# Designing a minibinder against an Enterococcus PemK/MazF toxin

The target is a PemK/MazF family toxin from an Enterococcus type II toxin-antitoxin system.

Target sequence: MQIDKSYVSNRDYRKGEIFEVYFPDDGSFAKFSIKGNHPAVVIQDSSFPRKTVLVVPITGLLDKFGNEKDLIPTDIMLSQTESFLTKDSIMKCEQISVLSRNDLGKRLGMLSSELIFLLDIQLMSVLELQNTVDQIVESEIIKRYGESDEEQGDIA

Starting binder: MSLEEDLKKLEKLVEWLDELAENWYKFLMKNFRKALRRVLKKGPSEEDLEWLRELYEKLMAIYNRIVRVYNKQIEFKARRIERRARR

Co-folded model of the target and the binder:
């Protein structure tokens, strides 16, 4: 097993950490891509030898005219002090992005445990994971009580 | 930007988060009722009743935490509106 040590970062990351993220301009995504420095929250812990990272982007709360941007229900507002950002901001939880691990820049801070919990709640909504959680719960009930077939006739 | 427009945006945020919280309550209680039905079908023991009480308490703790973090988002928006109105 040969690992290219230039890709094995000594930069560990934890879920909830906020980094400056550098989005190179490659032209093919210019219309819909984020370019340059943008803060982002990492939504997973690092693992080796992982080369990618999932993030949620952060944008300022105010638009270029000084007006508050419109929110959607899965947005999370971040205060400047809670997030170590230069301004009050919005975490856009629906805009999950994959990045190269090497595109993580300066570490800016860490979400509080309550904001990480809210992030998880909003991600479950974004990803519509409730049906799968229902199935897992049903499976655990079956393990505990040893019966699955007695429920299949109650759909009417 | 007017105070009225700010308050309308706050009202929309409250409506969204209230709907999300209600959906979480329904989801958590749906799962509690699944557990309750299986205990009732099997015939409840003292151990099963204690398990159900612990489960309910844990599910309600999760729900209360969801409401708390949603309320903090509402409070953040409200504080921004208040600061803007004082300028």
């Amino acid at each position: 097993m040969q690992i290219d040590k230039s890709y094995v970062s000594n930069r560990d990351y934890r879920k909830g950490e906020i980094f400056e993220v550098y989005f190179p301009d490659d032209g093919s995504f210019a219309k819909f891509s984020i370019k340059g420095n943008h803060p982002a929250v990492v939504i997973q812990d690092s693992s080796f030898p992982r080369k990618t990272v999932l993030v949620v982007p952060i944008t300022g709360l105010l638009d270029k005219f000084g007006n508050e941007k419109d929110l959607i229900p899965t947005d999370i507002m971040l205060s400047q002090t809670e997030s170590f950002l230069t301004k009050d901001s919005i975490m856009k939880c629906e805009q999950i992005s994959v990045l190269s691990r090497n595109d993580l820049g300066k570490r800016l801070g860490m979400l509080s445990s309550e904001l990480i919990f809210l992030l998880d709640i909003q991600l479950m909504s974004v990803l519509e994971l409730q049906n799968t959680v229902d199935q897992i719960v049903e499976s655990e009930i079956i393990k505990r009580y040893g019966e699955s077939d007695e429920e299949q006739g109650d759909i009417a | 930007m007017s105070l009225e427009e700010d308050l309308k945006k706050l009202e929309k945020l409250v409506e969204w988060l209230d709907e999300l919280a209600e959906n979480w309550y329904k989801f958590l209680m749906k799962n509690f009722r699944k557990a309750l039905r299986r205990v009732l079908k099997k015939g409840p023991s003292e151990e099963d009743l204690e398990w159900l009480r612990e489960l309910y308490e844990k599910l309600m703790a999760i729900y209360n935490r969801i409401v708390r973090v949603y309320n903090k988002q509402i409070e953040f928006k409200a504080r921004r509106i208040e600061r803007r109105a004082r300028r």

All structures and outcomes here are computed, not measured, with each effect judged by comparing predicted interfaces.

## 1. Positions 1, 20, 73 and 84

The binder's Gln73 rests against target Ile76, Met77 and Leu118 and hydrogen-bonds to the Met77 backbone. Its Arg84 pairs with target Glu68, while Met1 and Leu20 make only glancing contact. If we mutate Met1 to Arg, Leu20 to Trp, Gln73 to Tyr and Arg84 to Lys, is the binder stronger or weaker?

Result: Predicted to be far weaker. The variant cannot be placed reliably on the target, so no contacts explain the loss.

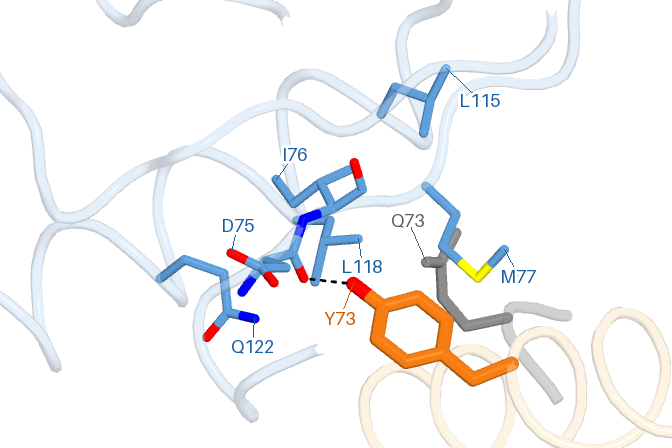
Gln73 to Tyr, with the old side chain gray, the new one orange, and target residues including Ile76, Met77 and Leu118 blue. These views use one predicted model apiece and draw its polar contacts as dashes; a bond that most other predictions lack is treated as absent in the text.

## 2. Positions 70, 73 and 84

Like Gln73, the binder's Tyr70 leans on target Leu118. How do Tyr70 to Gln, Gln73 to Trp and Arg84 to Lys alter recognition?

Result: Predicted recognition worsens sharply. Again no dependable binding arrangement emerges. A large ring may not fit where Gln73 meets the target backbone.

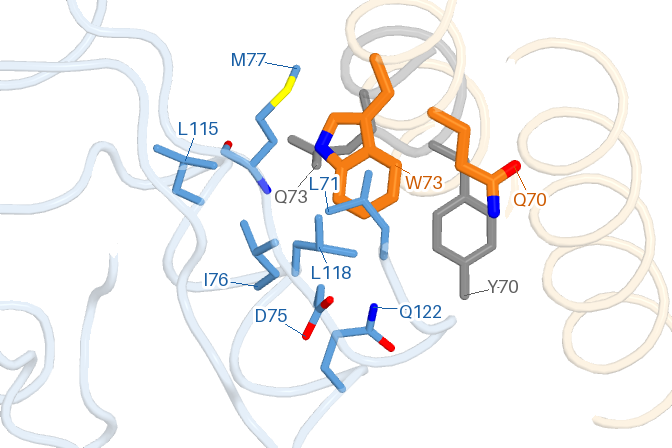
Gln73 to Trp and Tyr70 to Gln, near target Ile76, Met77 and Leu118.

## 3. Positions 16, 65, 73 and 84

The binder's Trp16 lies on the target loop Leu71, Ile72 and Pro73, and its Arg65 pairs with target Glu114 and touches Phe117. Give me a call on Trp16 to Phe, Arg65 to Glu, Gln73 to Glu and Arg84 to Ala: keep, cut, or indifferent?

Result: Cut; modelled binding is much worse, with no trustworthy placement. Adding negative charge opposite an acidic surface may be responsible, though every variant so far also replaces both Gln73 and Arg84.

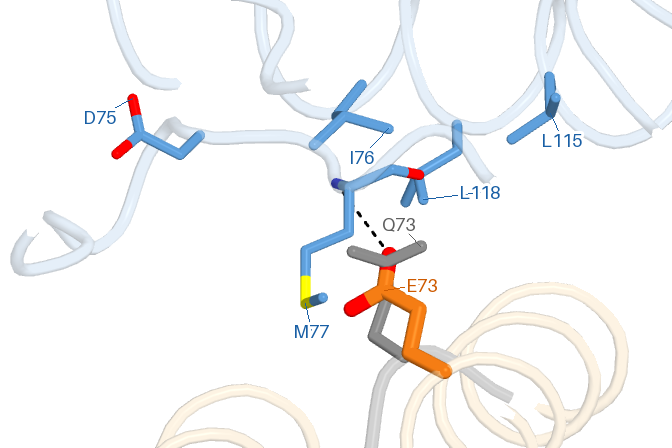
Gln73 to Glu, near target Asp75, Met77 and Leu118.

## 4. Positions 38, 65 and 70

In the binder's first helix, Arg38 forms salt bridges with target Glu138 and Glu151 and touches Ile141. Is Arg38 to Ile, with Arg65 to Pro and Tyr70 to Met, a gain or a loss?

Result: A large predicted loss. Ile38 reaches target Tyr145 and Pro65 still meets target Phe117, but both lose their salt bridges, and Met70 holds no lasting contact. Proline probably also strains the second helix.

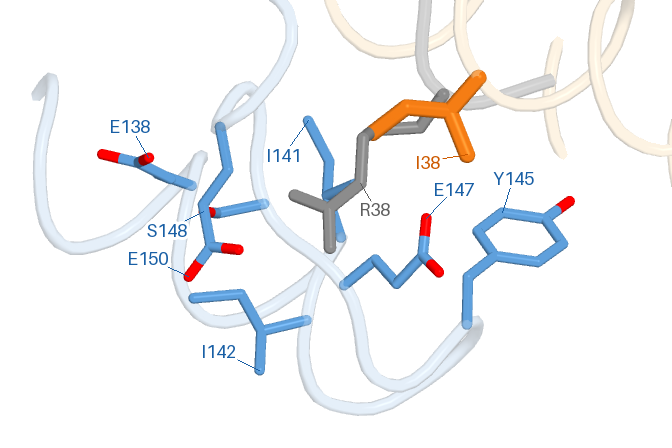
Arg38 to Ile, near target Glu138, Ile141 and Tyr145.

## 5. Positions 31 and 69

The binder's Asn31 hydrogen-bonds to target Asp134 and touches Val137; its Val69 sits against target Glu114, Phe117 and Leu118. After Asn31 to Tyr and Val69 to Ile, is this a worse binder than the running best?

Result: Yes, it is predicted to bind worse. Both positions keep their partners, and Tyr31 adds a bond to the Asp134 backbone. However, binder Phe27 loses target Asp134 and binder Gln73 loses target Ile76, so the extra bulk may displace neighbours.

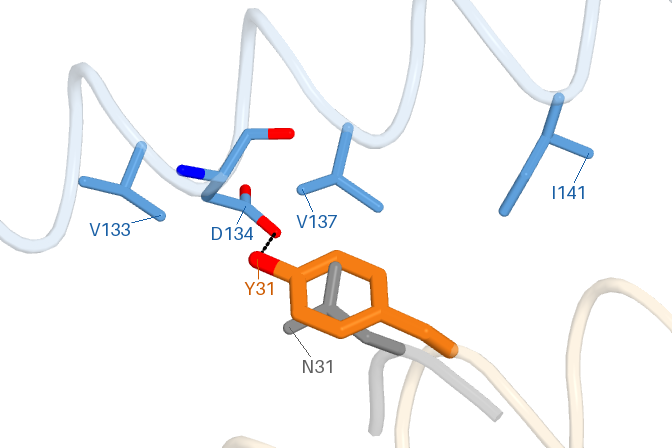
Asn31 to Tyr, near target Asp134 and Val137.

## 6. Positions 17 and 76

The binder's Phe76 covers target Met77, Ser79 and Asp88, while its Leu17 has no regular partner. Which direction does binding move with Leu17 to Phe and Phe76 to Ala?

Result: Downward, in the prediction. Ala76 loses hold of the target, and Phe17 only grazes target Pro73 and Gln122. Removing the broad ring at 76 is the likelier cause.

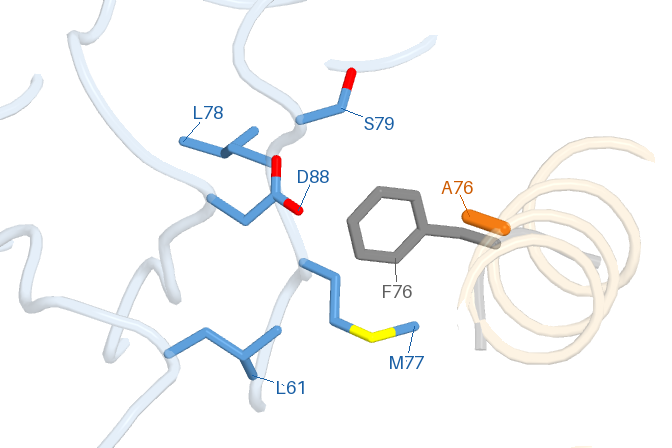
Phe76 to Ala, near target Met77, Ser79 and Asp88.

## 7. Positions 27 and 77

The binder's Phe27 lies against target Gln130, Val133 and Asp134; its Lys77 pairs with target Glu68 and touches target Met77. Would Phe27 to Ala and Lys77 to Pro give a stronger or weaker binder?

Result: Weaker, as modelled. Ala27 just brushes Gln130, and Pro77 keeps Met77 but loses the salt bridge. Lost packing, lost charge and a proline within a helix could each contribute.

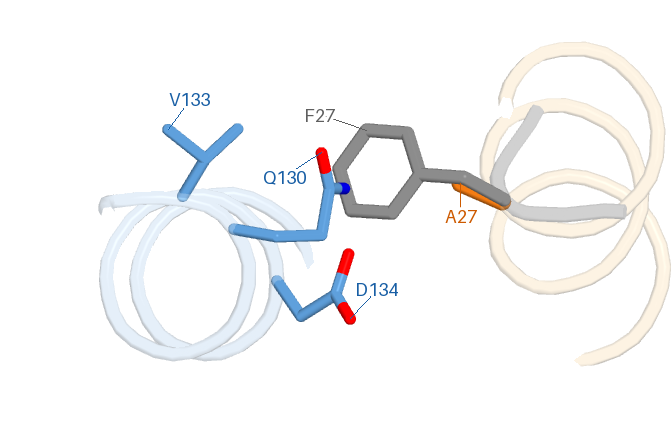
Phe27 to Ala, near target Gln130, Val133 and Asp134.

## 8. Positions 1 and 16

The running best is still the starting binder, whose Met1 skims target Asn67 and Glu68 and whose Trp16 covers the target loop at Leu71 through Pro73. What do Met1 to Gln and Trp16 to Met do to recognition?

Result: Predicted recognition improves, and both mutations carry forward. Met16 keeps the loop contacts, and Gln1 grazes Asn67. Binder Phe76 gains target Leu78, while Arg38 loses its bridge to target Glu138. Flexible methionine may fit the loop more easily, but its effect is not isolated.

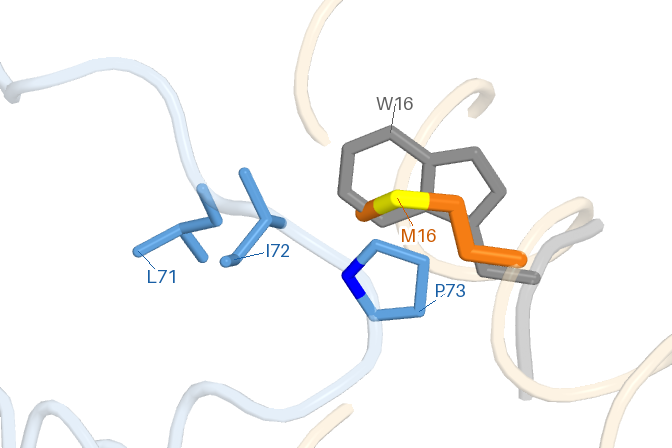
Trp16 to Met, near target Leu71, Ile72 and Pro73.

## 9. Positions 20, 31, 38 and 62

The binder's Leu20 now touches target Pro73, Asn31 bonds to target Asp134, Arg38 rests on target Ile141 and Tyr145, and Ile62 scarcely reaches target Phe117. Your call on Leu20 to Gln, Asn31 to Gln, Arg38 to Tyr and Ile62 to Leu: keep, cut, or indifferent?

Result: Keep; computed binding improves, and all four join the running best. Both glutamines preserve the old contacts. Tyr38 retains the packing and hydrogen-bonds to target Glu138, Leu62 settles onto Phe117, and binder Lys34 gains salt bridges to target Asp134 and Glu138. A ring with a hydroxyl plausibly suits this partly greasy, partly acidic helix, though the credit may be shared.

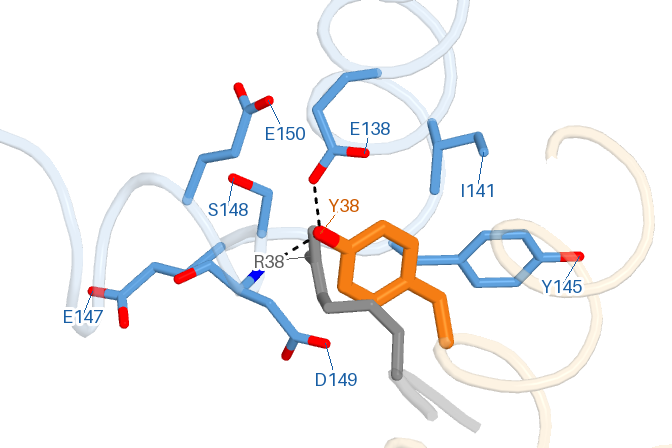
Arg38 to Tyr, near target Glu138, Ile141 and Tyr145.

## 10. Positions 9 and 31

The binder's Lys9 bonds to the target's Glu68 backbone and pairs with target Asp70; its Gln31 bonds to target Asp134. In your view, are Lys9 to Leu and Gln31 to Thr a gain or a loss?

Result: Seemingly neither; the prediction is a wash, and the running best stands. Both new side chains make only faint contact, suggesting that the lost polar bonds contribute little.

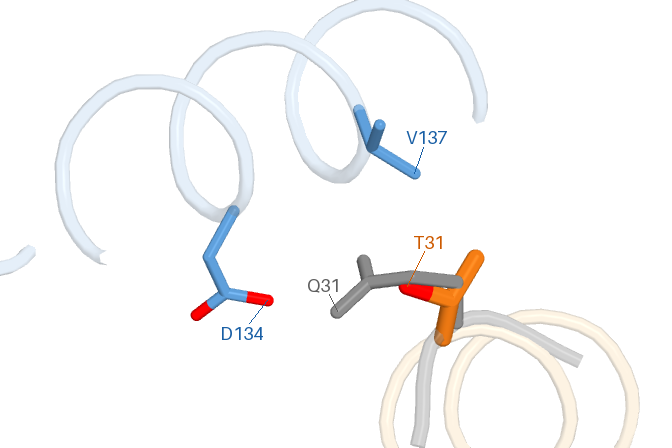
Gln31 to Thr, near target Asp134 and Val137.

## 11. Positions 6, 32 and 69

The binder's Asp6 and Phe32 have no consistent target partners, while its Val69 meets target Glu114, Phe117 and Leu118. Do Asp6 to Ser, Phe32 to Tyr and Val69 to Ala leave it worse than the running best?

Result: No, it is predicted to bind better, and all three carry forward. Ala69 touches only Leu118, Ser6 and Tyr32 still lack partners, and binder Gln1 gains a backbone hydrogen bond to target Asn67. The contacts offer no clear explanation, although less bulk at 69 or less negative charge might help.

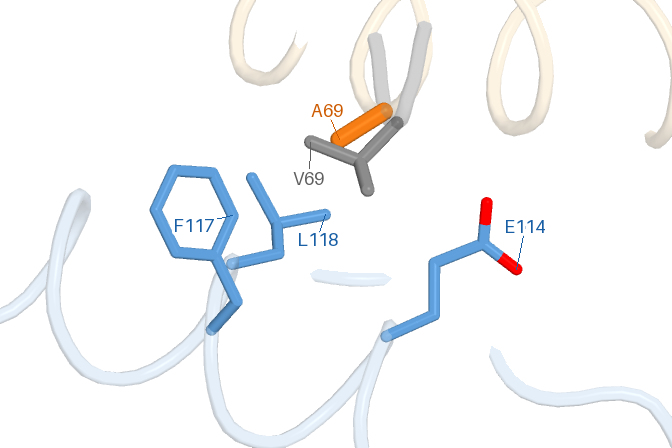
Val69 to Ala, near target Glu114, Phe117 and Leu118.

## 12. Positions 13, 34 and 80

The binder's Leu13 skims target Leu71 and Met77, its Lys34 pairs with target Asp134, and its Arg80 bridges target Glu68 and Asp88 while touching Leu61. Where does binding move with Leu13 to Glu, Lys34 to Tyr and Arg80 to His?

Result: Predicted binding moves downward. Glu13 meets Leu71, Tyr34 rests on Asp134, and His80 keeps Leu61 and hydrogen-bonds to Asp88. These contacts probably cannot replace the lost salt bridges.

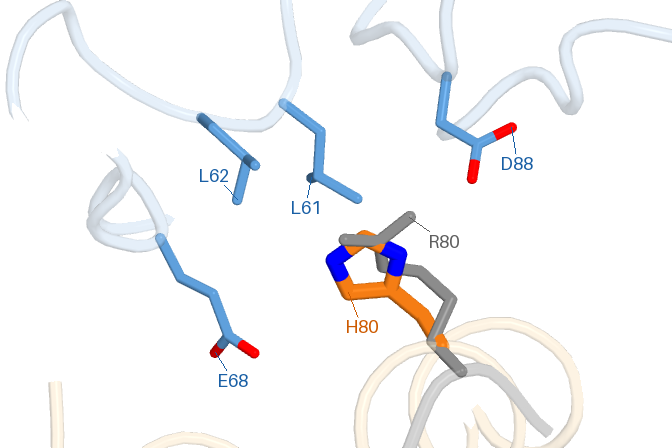
Arg80 to His, near target Leu61, Glu68 and Asp88.

## 13. Positions 9 and 31

The binder's Lys9 still holds target Glu68 and Asp70, and its Gln31 holds target Asp134 and Val137. With Lys9 to Arg and Gln31 to Leu, would you call it stronger or weaker?

Result: Neither; expected binding is comparable, and the mutations are not kept. Arg9 preserves the Asp70 salt bridge, and Leu31 touches both old partners without a hydrogen bond, which again appears dispensable.

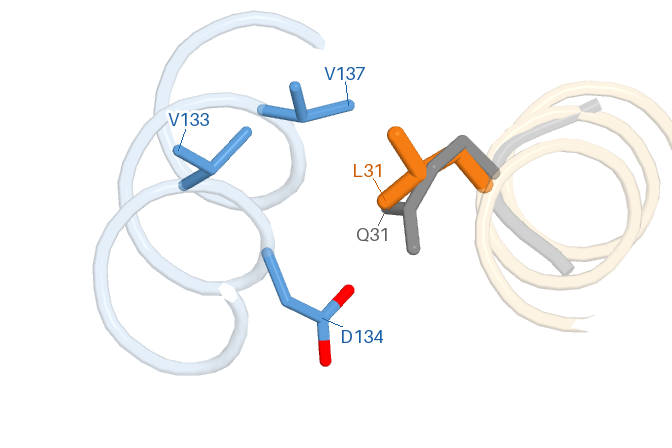
Gln31 to Leu, near target Val133, Asp134 and Val137.

## 14. Positions 20, 76 and 83

The binder's Gln20 touches target Pro73, its Phe76 spans target Met77, Leu78, Ser79 and Asp88, and its Arg83 grazes that same aspartate. How do Gln20 to Phe, Phe76 to Met and Arg83 to Thr change recognition?

Result: Modelled recognition worsens. Phe20 adds target Thr74 and Ser125, but Met76 keeps only Met77 and Ser79, Thr83 loses contact, and binder Gln1 loses its hydrogen bonds. As in variant 6, the missing ring at 76 may matter.

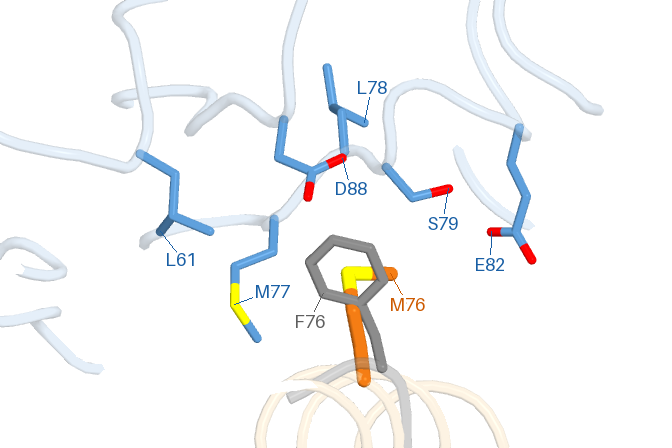
Phe76 to Met, near target Met77, Leu78, Ser79 and Asp88.

## 15. Positions 1, 16, 20 and 77

The binder's Gln1 bonds to target Asn67 and Glu68, its Met16 and Gln20 share the target's Pro73 loop, and its Lys77 pairs with target Glu68. Keep, cut, or indifferent: Gln1 to Met, Met16 to Trp, Gln20 to Leu and Lys77 to Glu?

Result: Cut; predicted binding is far worse. Trp16 and Leu20 retain the loop contacts, but Met1 lacks the hydrogen bonds and Glu77 puts a negative charge beside Glu68. Repulsion is a likely contributor, though three earlier mutations are also undone.

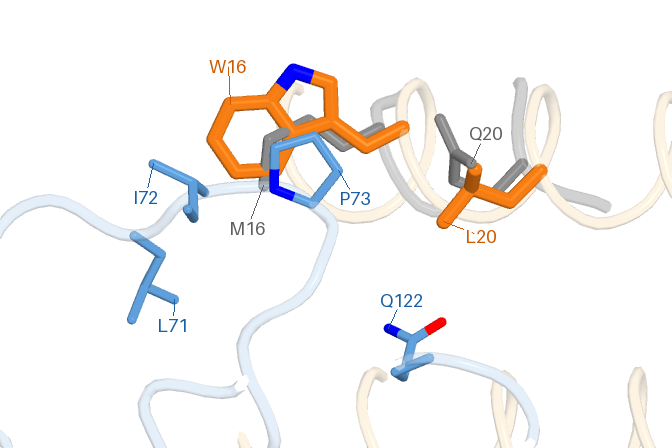
Met16 to Trp and Gln20 to Leu, near target Leu71, Ile72 and Pro73.

## What the predictions favor

The best design overall is variant 11, predicted to bind far better than the start.

Final sequence: QSLEESLKKLEKLVEMLDEQAENWYKFLMKQYRKALRYVLKKGPSEEDLEWLRELYEKLMALYNRIVRAYNKQIEFKARRIERRARR

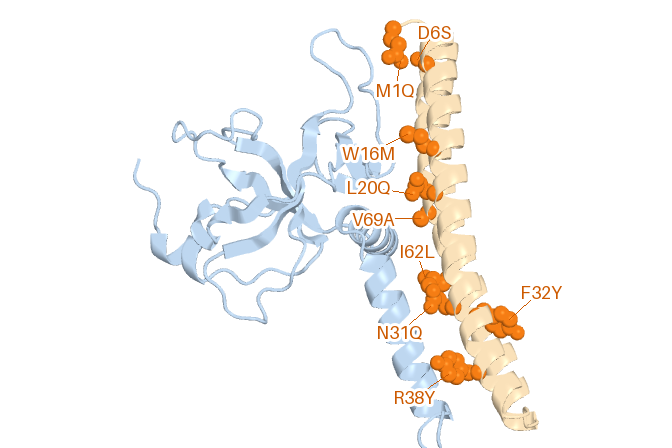
The final complex, with the target pale blue, the binder pale orange, and side chains that differ from the start as orange spheres.

Because mutations come in groups, preferences at single positions remain inferences. The predictions favor a broad hydrophobic face: binder Trp24, Phe27, Tyr38 and Trp51 cover the target from Ile121 to Tyr145, while binder Leu62, Ile66, Ala69 and Tyr70 gather around target Phe117 and Leu118. Beside target Met77, they favor a binder glutamine at 73 to bond with the backbone and an aromatic ring at 76. A polar residue at 1, flexible methionine at 16 and small alanine at 69 all accompany gains, and position 31 tolerates several modest side chains.

They also favor positive charge at binder positions 34, 77 and 80, facing target Asp134, Glu68 and Asp88. The changes to avoid are acidic residues opposite these carboxylates, prolines within helices, bulky rings at 73, and removal of the rings at 27 and 76.